Scientist: The target is cytochrome c-551 from Pseudomonadota: MTRTLSIRQALTVAALASATLFSSSAFAFDAAAADATLRREGCFKCHAADRKKDGPTYREVAARYKGKPDAEKRLLTHITTGEKAKFADGHEEDHKIIKTKDVNEIKNAIQWILSL

The starting design is an 81-residue minibinder: QRLRRLRGMTREEEDDYVDDPDNPEDNKLMAEIMRRVEERLRREARAAGEPGTGADFQLAVVAEAKREMRRELKRRAARAA

The two are predicted to dock like this:
Amino acid sequence: MTRTLSIRQALTVAALASATLFSSSAFAFDAAAADATLRREGCFKCHAADRKKDGPTYREVAARYKGKPDAEKRLLTHITTGEKAKFADGHEEDHKIIKTKDVNEIKNAIQWILSL
Amino acid sequence: QRLRRLRGMTREEEDDYVDDPDNPEDNKLMAEIMRRVEERLRREARAAGEPGTGADFQLAVVAEAKREMRRELKRRAARAA
Repeated sequence: MTRTLSIRQALTVAALASATLFSSSAFAFDAAAADATLRREGCFKCHAADRKKDGPTYREVAARYKGKPDAEKRLLTHITTGEKAKFADGHEEDHKIIKTKDVNEIKNAIQWILSL
Repeated sequence: QRLRRLRGMTREEEDDYVDDPDNPEDNKLMAEIMRRVEERLRREARAAGEPGTGADFQLAVVAEAKREMRRELKRRAARAA
């Protein structure tokens, strides 16, 4: 009686844990849609995923915000309000303000950037 | 025509063009390639027992999409000749 119960409990727990590990990341962003948003908005003139241009790479941006729960909110503020951006030569300019008003596509692009 | 210009580019010029094409139709093509590459690489990762997510995966998608874009542009340029 007791031996069959212990074996079933162990197998059930392992199966459930494995299933839950795969469910969380498929909904974070749509990478092709993020690319299209960033290209339409002209962001790749200064940025790339891992190739340095006038602005930081998106991998550098992701690294800066790694582990910060407010990363999405801070980036949203940065690109919607035109905060000062510092260039490699030390001068500052107002950051470009993203033109789209569709918050969902802005957040999608931010989540792709943060995933790098 | 842009296809004739592409035939005359060095490899370095091609890489720069693929990063930020100055033609709206090529930008649309890149987004379509990104979608197809991500779907394929995710299927291949899952078949190999890998997560198909994360920074290394997303960077691999970008790198492969750029390679496919270069090939497609060269193919179109060759047909236009």

How does it sit on the target?

Colleague: The structures and the effect of each swap are computed by a model, not measured. On binder helix 2, Asp16 and Asp19 form salt bridges with the target's Arg51, and Asp20 with its Lys45. Helix 3 lays Asn27, Met30 and Met34 along the target helix running from Ala31 to Arg39. Helix 4 reaches the target's Phe29, Trp112 and Leu116. Each mutant is compared with the template, the best design so far.

Scientist: Take A55T+Q58R, on helix 4. Ala55 rests on the target's Leu116, while Gln58 touches its Phe29 and hydrogen-bonds to Trp112. What happens?

Colleague: Predicted affinity decreases. Thr55 adds a hydrogen bond to the Leu116 backbone and Arg58 makes one to the target's Ser115, but the Trp112 bond goes, and binder Leu59 leaves Leu116. The new contacts apparently don't repay those losses.

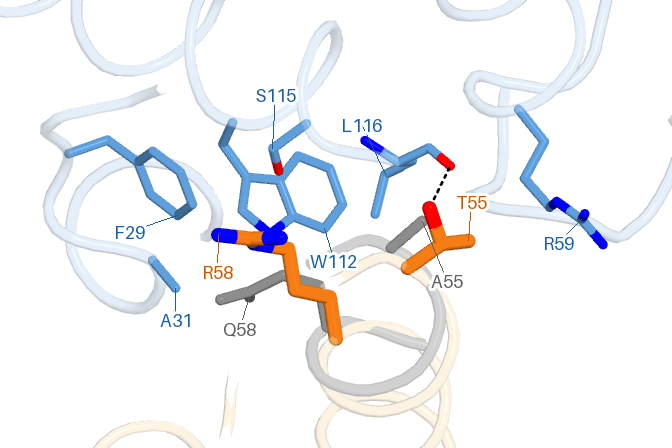
Q58R and A55T near target Phe29, Trp112, Ser115 and Leu116, with old side chains gray, new ones orange and target residues blue. Only one of the repeated predictions is pictured each time, with dashes for its possible hydrogen bonds; some don't hold up in repeat predictions, and the text doesn't count them.

Scientist: And E38P+Q58M? Glu38, on helix 3, lies near the target's like-charged Asp30, and Gln58 has its Trp112 bond.

Colleague: Predicted binding is about the same. The binder shifts, bringing Pro38, Met58 and Phe57 against the target's Phe27. That nonpolar contact may offset the lost hydrogen bond. The template stays.

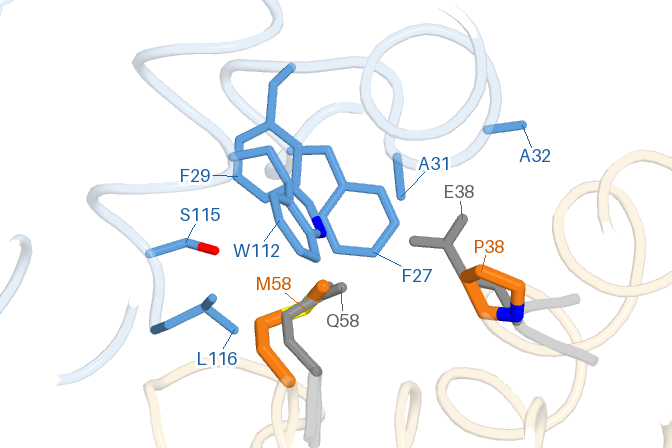
Q58M and E38P with target Phe27, Phe29, Ala31 and Trp112.

Scientist: What about D16N+E38R? Asp16 pairs with the target's Arg51, and Glu38 is still beside its Asp30.

Colleague: That mutant is far inferior by the score, and the model cannot place it reliably. Neutralizing Asp16 removes a charge attraction, but without a dependable structure neither swap can be singled out.

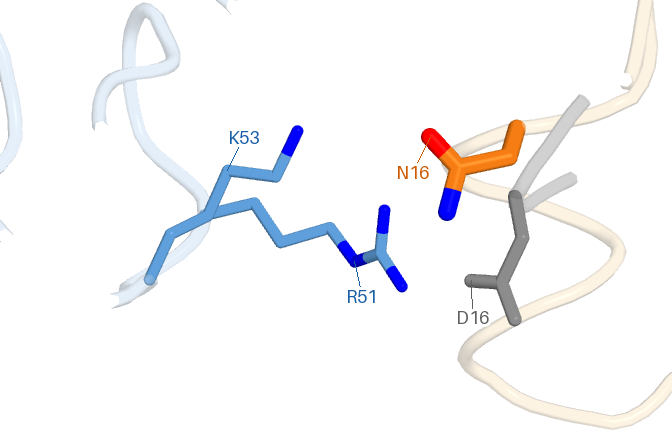
D16N, overlaid on the template's pose, with target Arg51 and Lys53.

Scientist: How does D15L+N27I fare? Asp15, on helix 2, only grazes the target's Arg51, and Asn27 lies against its Arg39.

Colleague: Predicted affinity increases, and this becomes the template. Ile27 spreads across the target's Ala36, Arg39 and Arg40, while Leu15 finds no regular partner. Binder Asp19 gains a salt bridge to the target's Lys53, though Asp16 loses Arg51. Arginine has a nonpolar stem beneath its charged tip, so an alanine and neighboring arginines plausibly make a good seat for isoleucine.

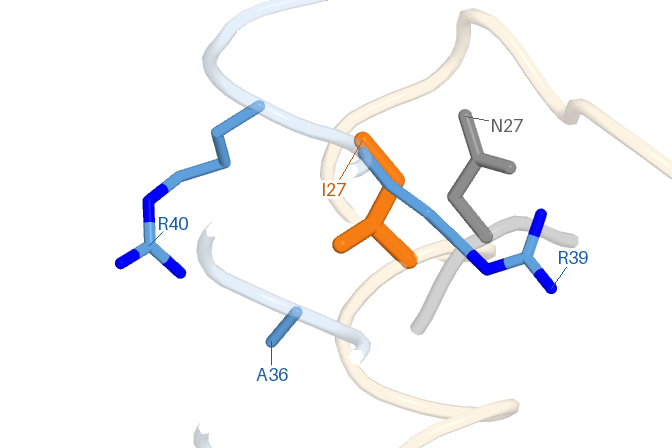
N27I with target Ala36, Arg39 and Arg40.

Scientist: Now K28E+K66E. Lys28, on helix 3, has no lasting target contact. Lys66, on helix 4, now sits near the target's Arg39.

Colleague: The pair is predicted to boost binding, and both swaps are kept. Glu66 forms a salt bridge with the target's Arg51, while Glu28 stays clear of the interface. Binder Val62 also settles on the target's Trp112. Turning repulsion into attraction at position 66 is the likeliest reason, though both swaps make the binder more negative against a basic surface.

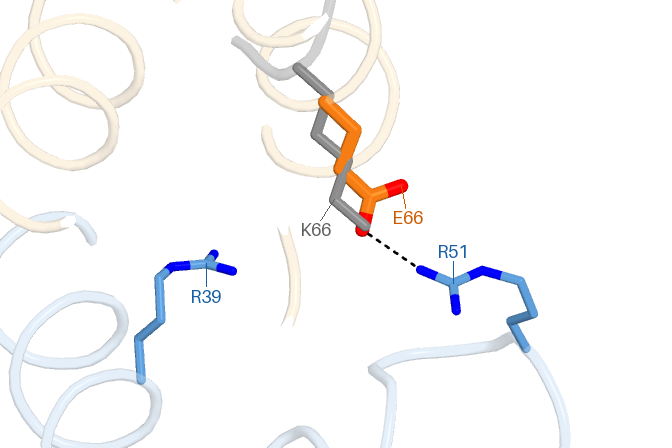
K66E with target Arg39 and Arg51.

Scientist: What of R35E+L59Y? Arg35, on helix 3, touches the target's Ala32, and Leu59 fits among its Ala49, Arg59 and Leu116.

Colleague: Predicted binding is much weaker. Glu35 puts a negative charge near the target's Asp30. Tyr59 hydrogen-bonds to the target's Arg59 and reaches Asp50, but the binder moves, breaking the salt bridges from its Asp19 to Arg51 and Asp20 to Lys45 while forming others. Either the repulsion or the tyrosine could be responsible.

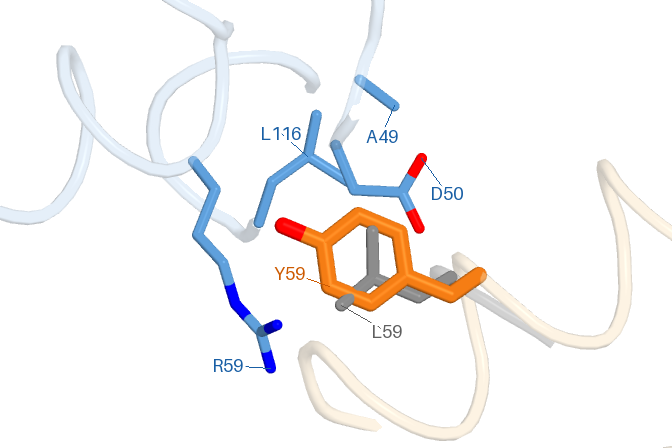
L59Y with target Ala49, Asp50, Arg59 and Leu116.

Scientist: Consider I27N+Q58Y. Ile27 covers the target's Ala36, Arg39 and Arg40, and Gln58 meets its Phe29 and Trp112.

Colleague: Predicted affinity is essentially unchanged, so the template stands. Asn27 keeps only Arg39, while Tyr58 lies against the target's Phe29 and Ala31. A loss at one position may be cancelling a gain at the other.

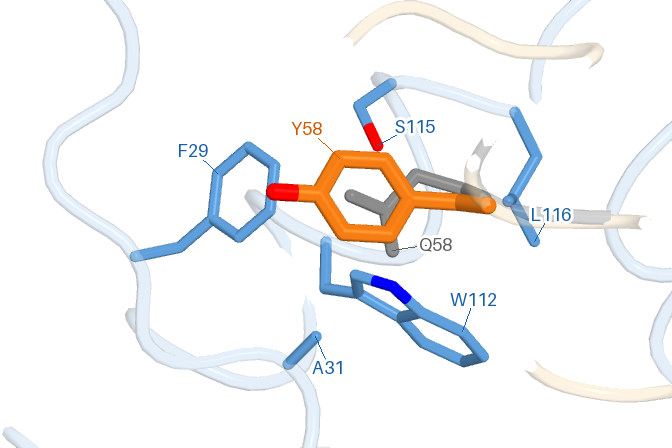
Q58Y with target Phe29, Ala31 and Trp112.

Scientist: And D19P+L59F? Asp19 touches the target's Phe44 and bridges to its Arg51 and Lys53. Leu59 sits by its Ala49, Arg59 and Leu116.

Colleague: The mutant is level with the template by the score and isn't kept. Pro19 gives up the salt bridges and leans on the target's Arg39. Phe59 keeps the leucine's partners and adds Asp50. So a ring can fit there, and Asp19's charge seems dispensable, at least in this combination.

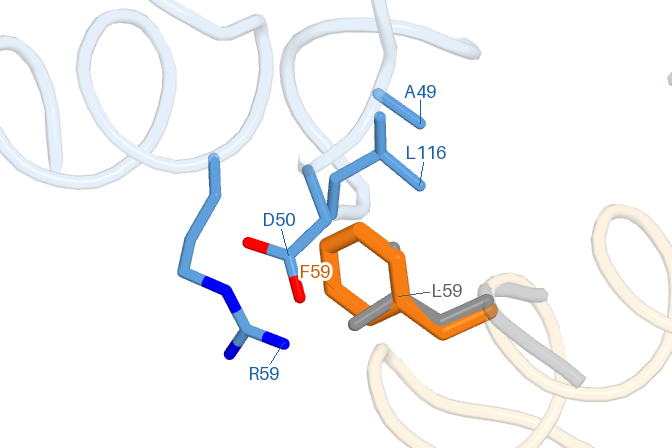
L59F with target Ala49, Asp50, Arg59 and Leu116.

Scientist: What does E38A+L59Y do? Glu38 now just brushes the target's Ala31, and Leu59 has the same neighbors as before.

Colleague: It is computed to be strongly unfavorable, with no trustworthy placement on the target. Both Tyr59 mutants fare badly while the Phe59 mutant holds steady, which suggests the hydroxyl is hard to accommodate. Each has a different companion swap, though, so that remains an inference.

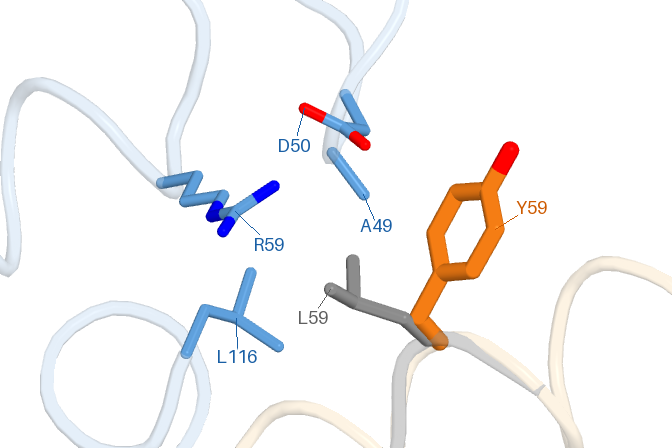
L59Y, overlaid on the template's pose, with target Ala49, Asp50, Arg59 and Leu116.

Scientist: How about P21L+Q58Y? Pro21, in the loop after helix 2, rests on the target's Arg39. Gln58 still meets its Phe29 and Trp112.

Colleague: Predicted binding is stronger, making this the template. Tyr58 contacts the target's Phe29, Ala31 and Trp112, an aromatic patch that should suit a ring. Leu21 hardly reaches Arg39, but nearby binder Leu15 now meets the target's Arg51, and Asp16 pairs with its Lys53. A more flexible loop may let helix 2 settle, so the tyrosine can't take sole credit.

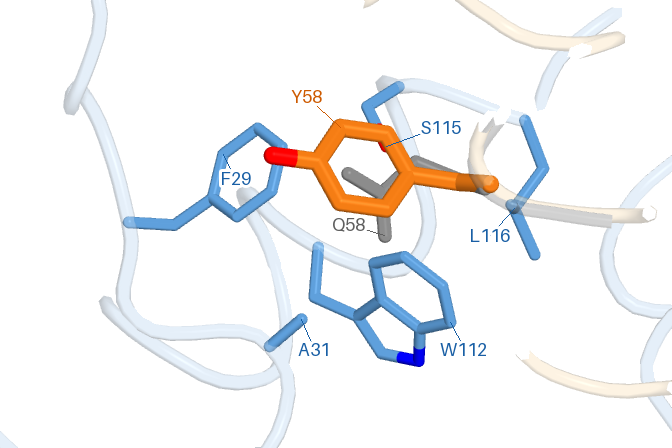
Q58Y with target Phe29, Ala31 and Trp112.

Scientist: Take D20N+Y58N. Asp20 has its salt bridge to the target's Lys45, and Tyr58 covers that aromatic patch.

Colleague: Predicted binding holds steady, and the template remains. Asn20 still hydrogen-bonds to Lys45. Asn58 bonds to the target's Ser115, and binder Leu59 touches Leu116. These contacts may compensate for losing the ring.

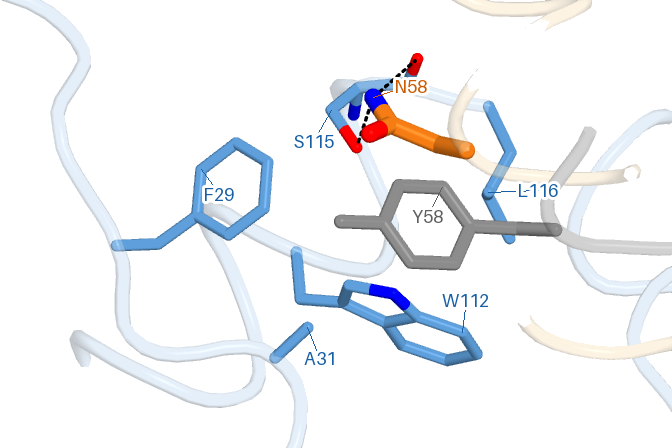
Y58N with target Phe29, Trp112, Ser115 and Leu116.

Scientist: And D20N+A63R? Asp20 pairs with the target's Lys45, while Ala63, on helix 4, has no regular partner.

Colleague: The combination is computed to be neutral and is set aside. Asn20 again hydrogen-bonds to Lys45, and Arg63 forms a salt bridge with the target's Asp50. An exposed charge pair competes with water, which may be why it brings no net gain.

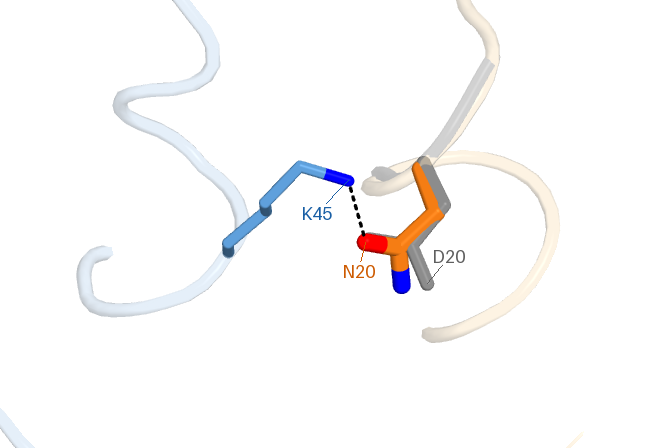
D20N with target Lys45.

Scientist: What about R4E+D56E? Neither Arg4, on helix 1, nor Asp56, on helix 4, keeps contact with the target.

Colleague: Predicted affinity stays put, as does the template. Neither glutamate engages the target, so extra negative charge away from the interface seems to do little.

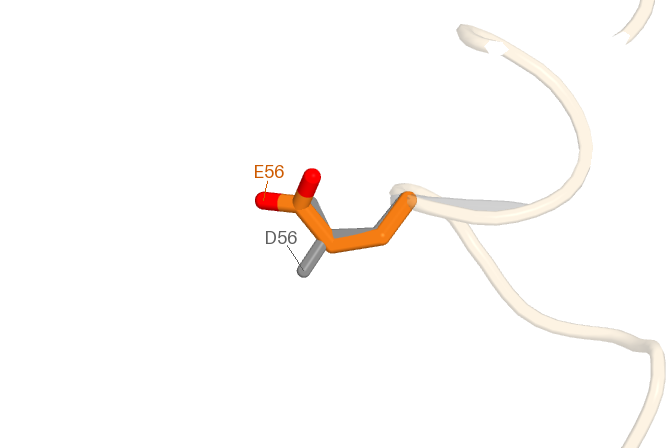
D56E, with no target residue close enough to be drawn.

Scientist: Then G54S+E66K. Gly54, in the loop before helix 4, skims the target's Ser115, and Glu66 bridges to its Arg51.

Colleague: This is predicted to diminish binding. Ser54 has no stable contact, and Lys66 is back beside the target's positive Arg39. Binder Leu15 also loses Arg51, and Asp16 loses Lys53. That fits a preference for an acid at position 66, although replacing a loop glycine could cost something too.

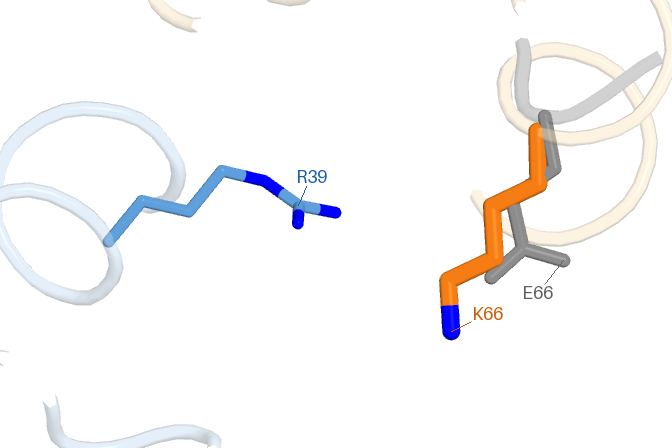
E66K with target Arg39, the old binder overlaid on the new pose.

Scientist: How does D19M+R42M come out? Asp19 engages the target's Phe44, Arg51 and Lys53, while Arg42, on helix 3, has no fixed partner.

Colleague: Predicted affinity decreases sharply, and no reliable complex emerges. Methionine cannot make those salt bridges, but neither could proline, which was tolerated. The contacts alone don't explain this one.

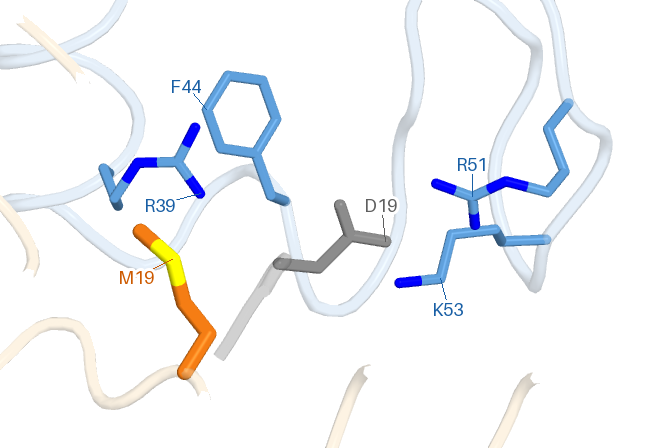
D19M, overlaid on the template's pose, with target Arg39, Phe44, Arg51 and Lys53.

Scientist: And Y58N+A78R? Tyr58 lies on the target's Phe29, Ala31 and Trp112. Ala78, near the end of helix 4, is off the interface.

Colleague: It ties with the template by the score and isn't adopted. Arg78 stays unengaged, Asn58 again bonds to the target's Ser115, and binder Leu59 reaches Leu116. Position 58 appears to have a workable polar alternative.

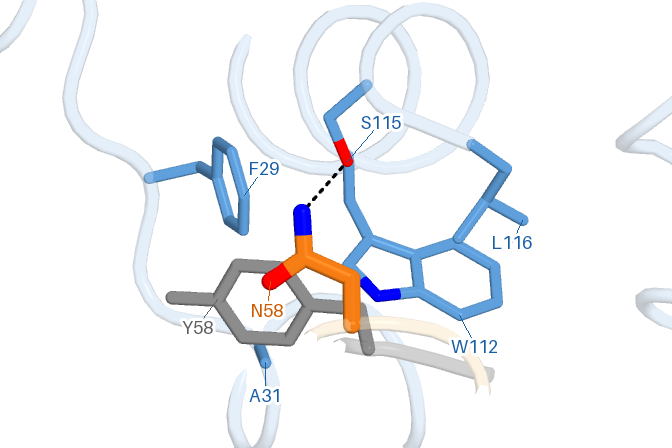
Y58N with target Phe29, Trp112, Ser115 and Leu116.

Scientist: What of M30D+A55Q? Met30 lies along the target's Arg39, and Ala55 against its Leu116.

Colleague: Predicted binding is comparable, so nothing is carried forward. Binder Asp30 bridges to Arg39 but also approaches the target's Asp35. Gln55 hydrogen-bonds to the Leu116 backbone, while binder Leu59 loses the target's Ala49 and Arg59. Gains and losses probably balance.

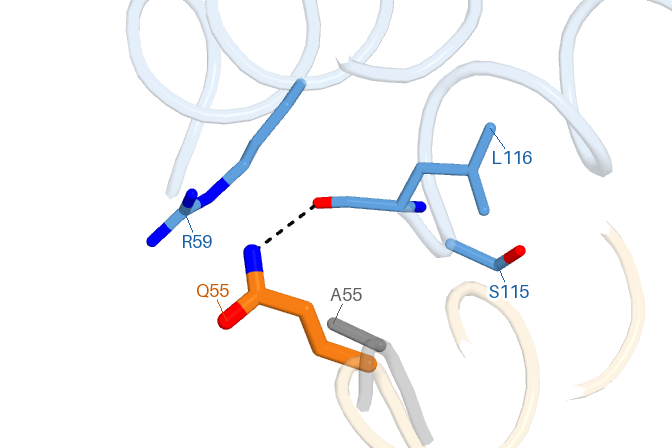
A55Q with target Arg59, Ser115 and Leu116.

Scientist: And M30F+R42S? Met30 touches the target's Arg39, and Arg42 has no consistent contact.

Colleague: There is no appreciable change in predicted affinity. Phe30 spans the target's Asp35 and Arg39, and Ser42 stays free. This charged surface may offer a ring little more than it offers methionine. The template stays.

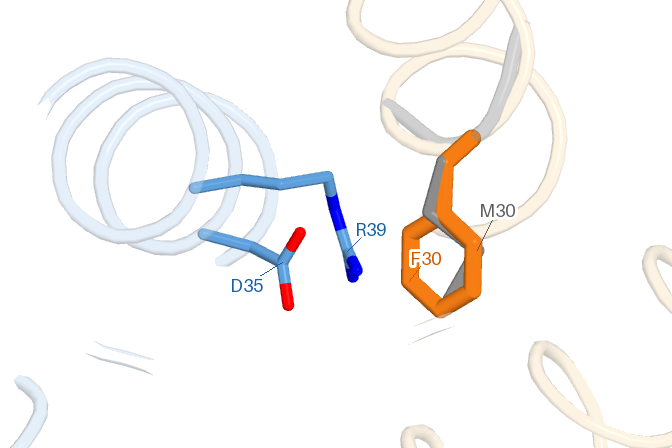
M30F with target Asp35 and Arg39.

Scientist: Which design is best overall?

Colleague: The one carrying D15L+P21L+N27I+K28E+Q58Y+K66E. It is far superior to the start by the score, and its interface is confidently modelled.

Its sequence is: QRLRRLRGMTREEELDYVDDLDNPEDIELMAEIMRRVEERLRREARAAGEPGTGADFYLAVVAEAEREMRRELKRRAARAA

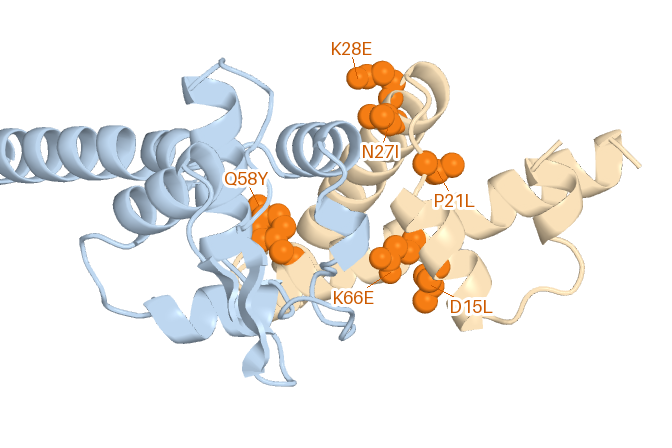
The final complex, with the target pale blue, the binder pale orange and the side chains that differ from the start as orange spheres.

Scientist: So what does this target want from a binder?

Colleague: The predictions favor acids facing its basic patch: binder Asp16 and Asp19 toward Arg51 and Lys53, Glu66 toward Arg51, and aspartate or asparagine at position 20 toward Lys45. They favor nonpolar side chains along the target helix from Ala31 to Arg40, with Ile27, Met34, and methionine or phenylalanine at position 30. On helix 4, Tyr58 and Val62 cover the target's Trp112, though asparagine also serves at 58, and leucine or phenylalanine fits at 59.

They argue against lysine at binder position 66 and tyrosine at 59. More tentatively, they disfavor arginine at 38 or 58, glutamate at 35, asparagine at 16 and methionine at 19. Every swap came with a partner, so these preferences are inferred, and an added hydrogen bond or salt bridge is no guarantee of stronger predicted binding.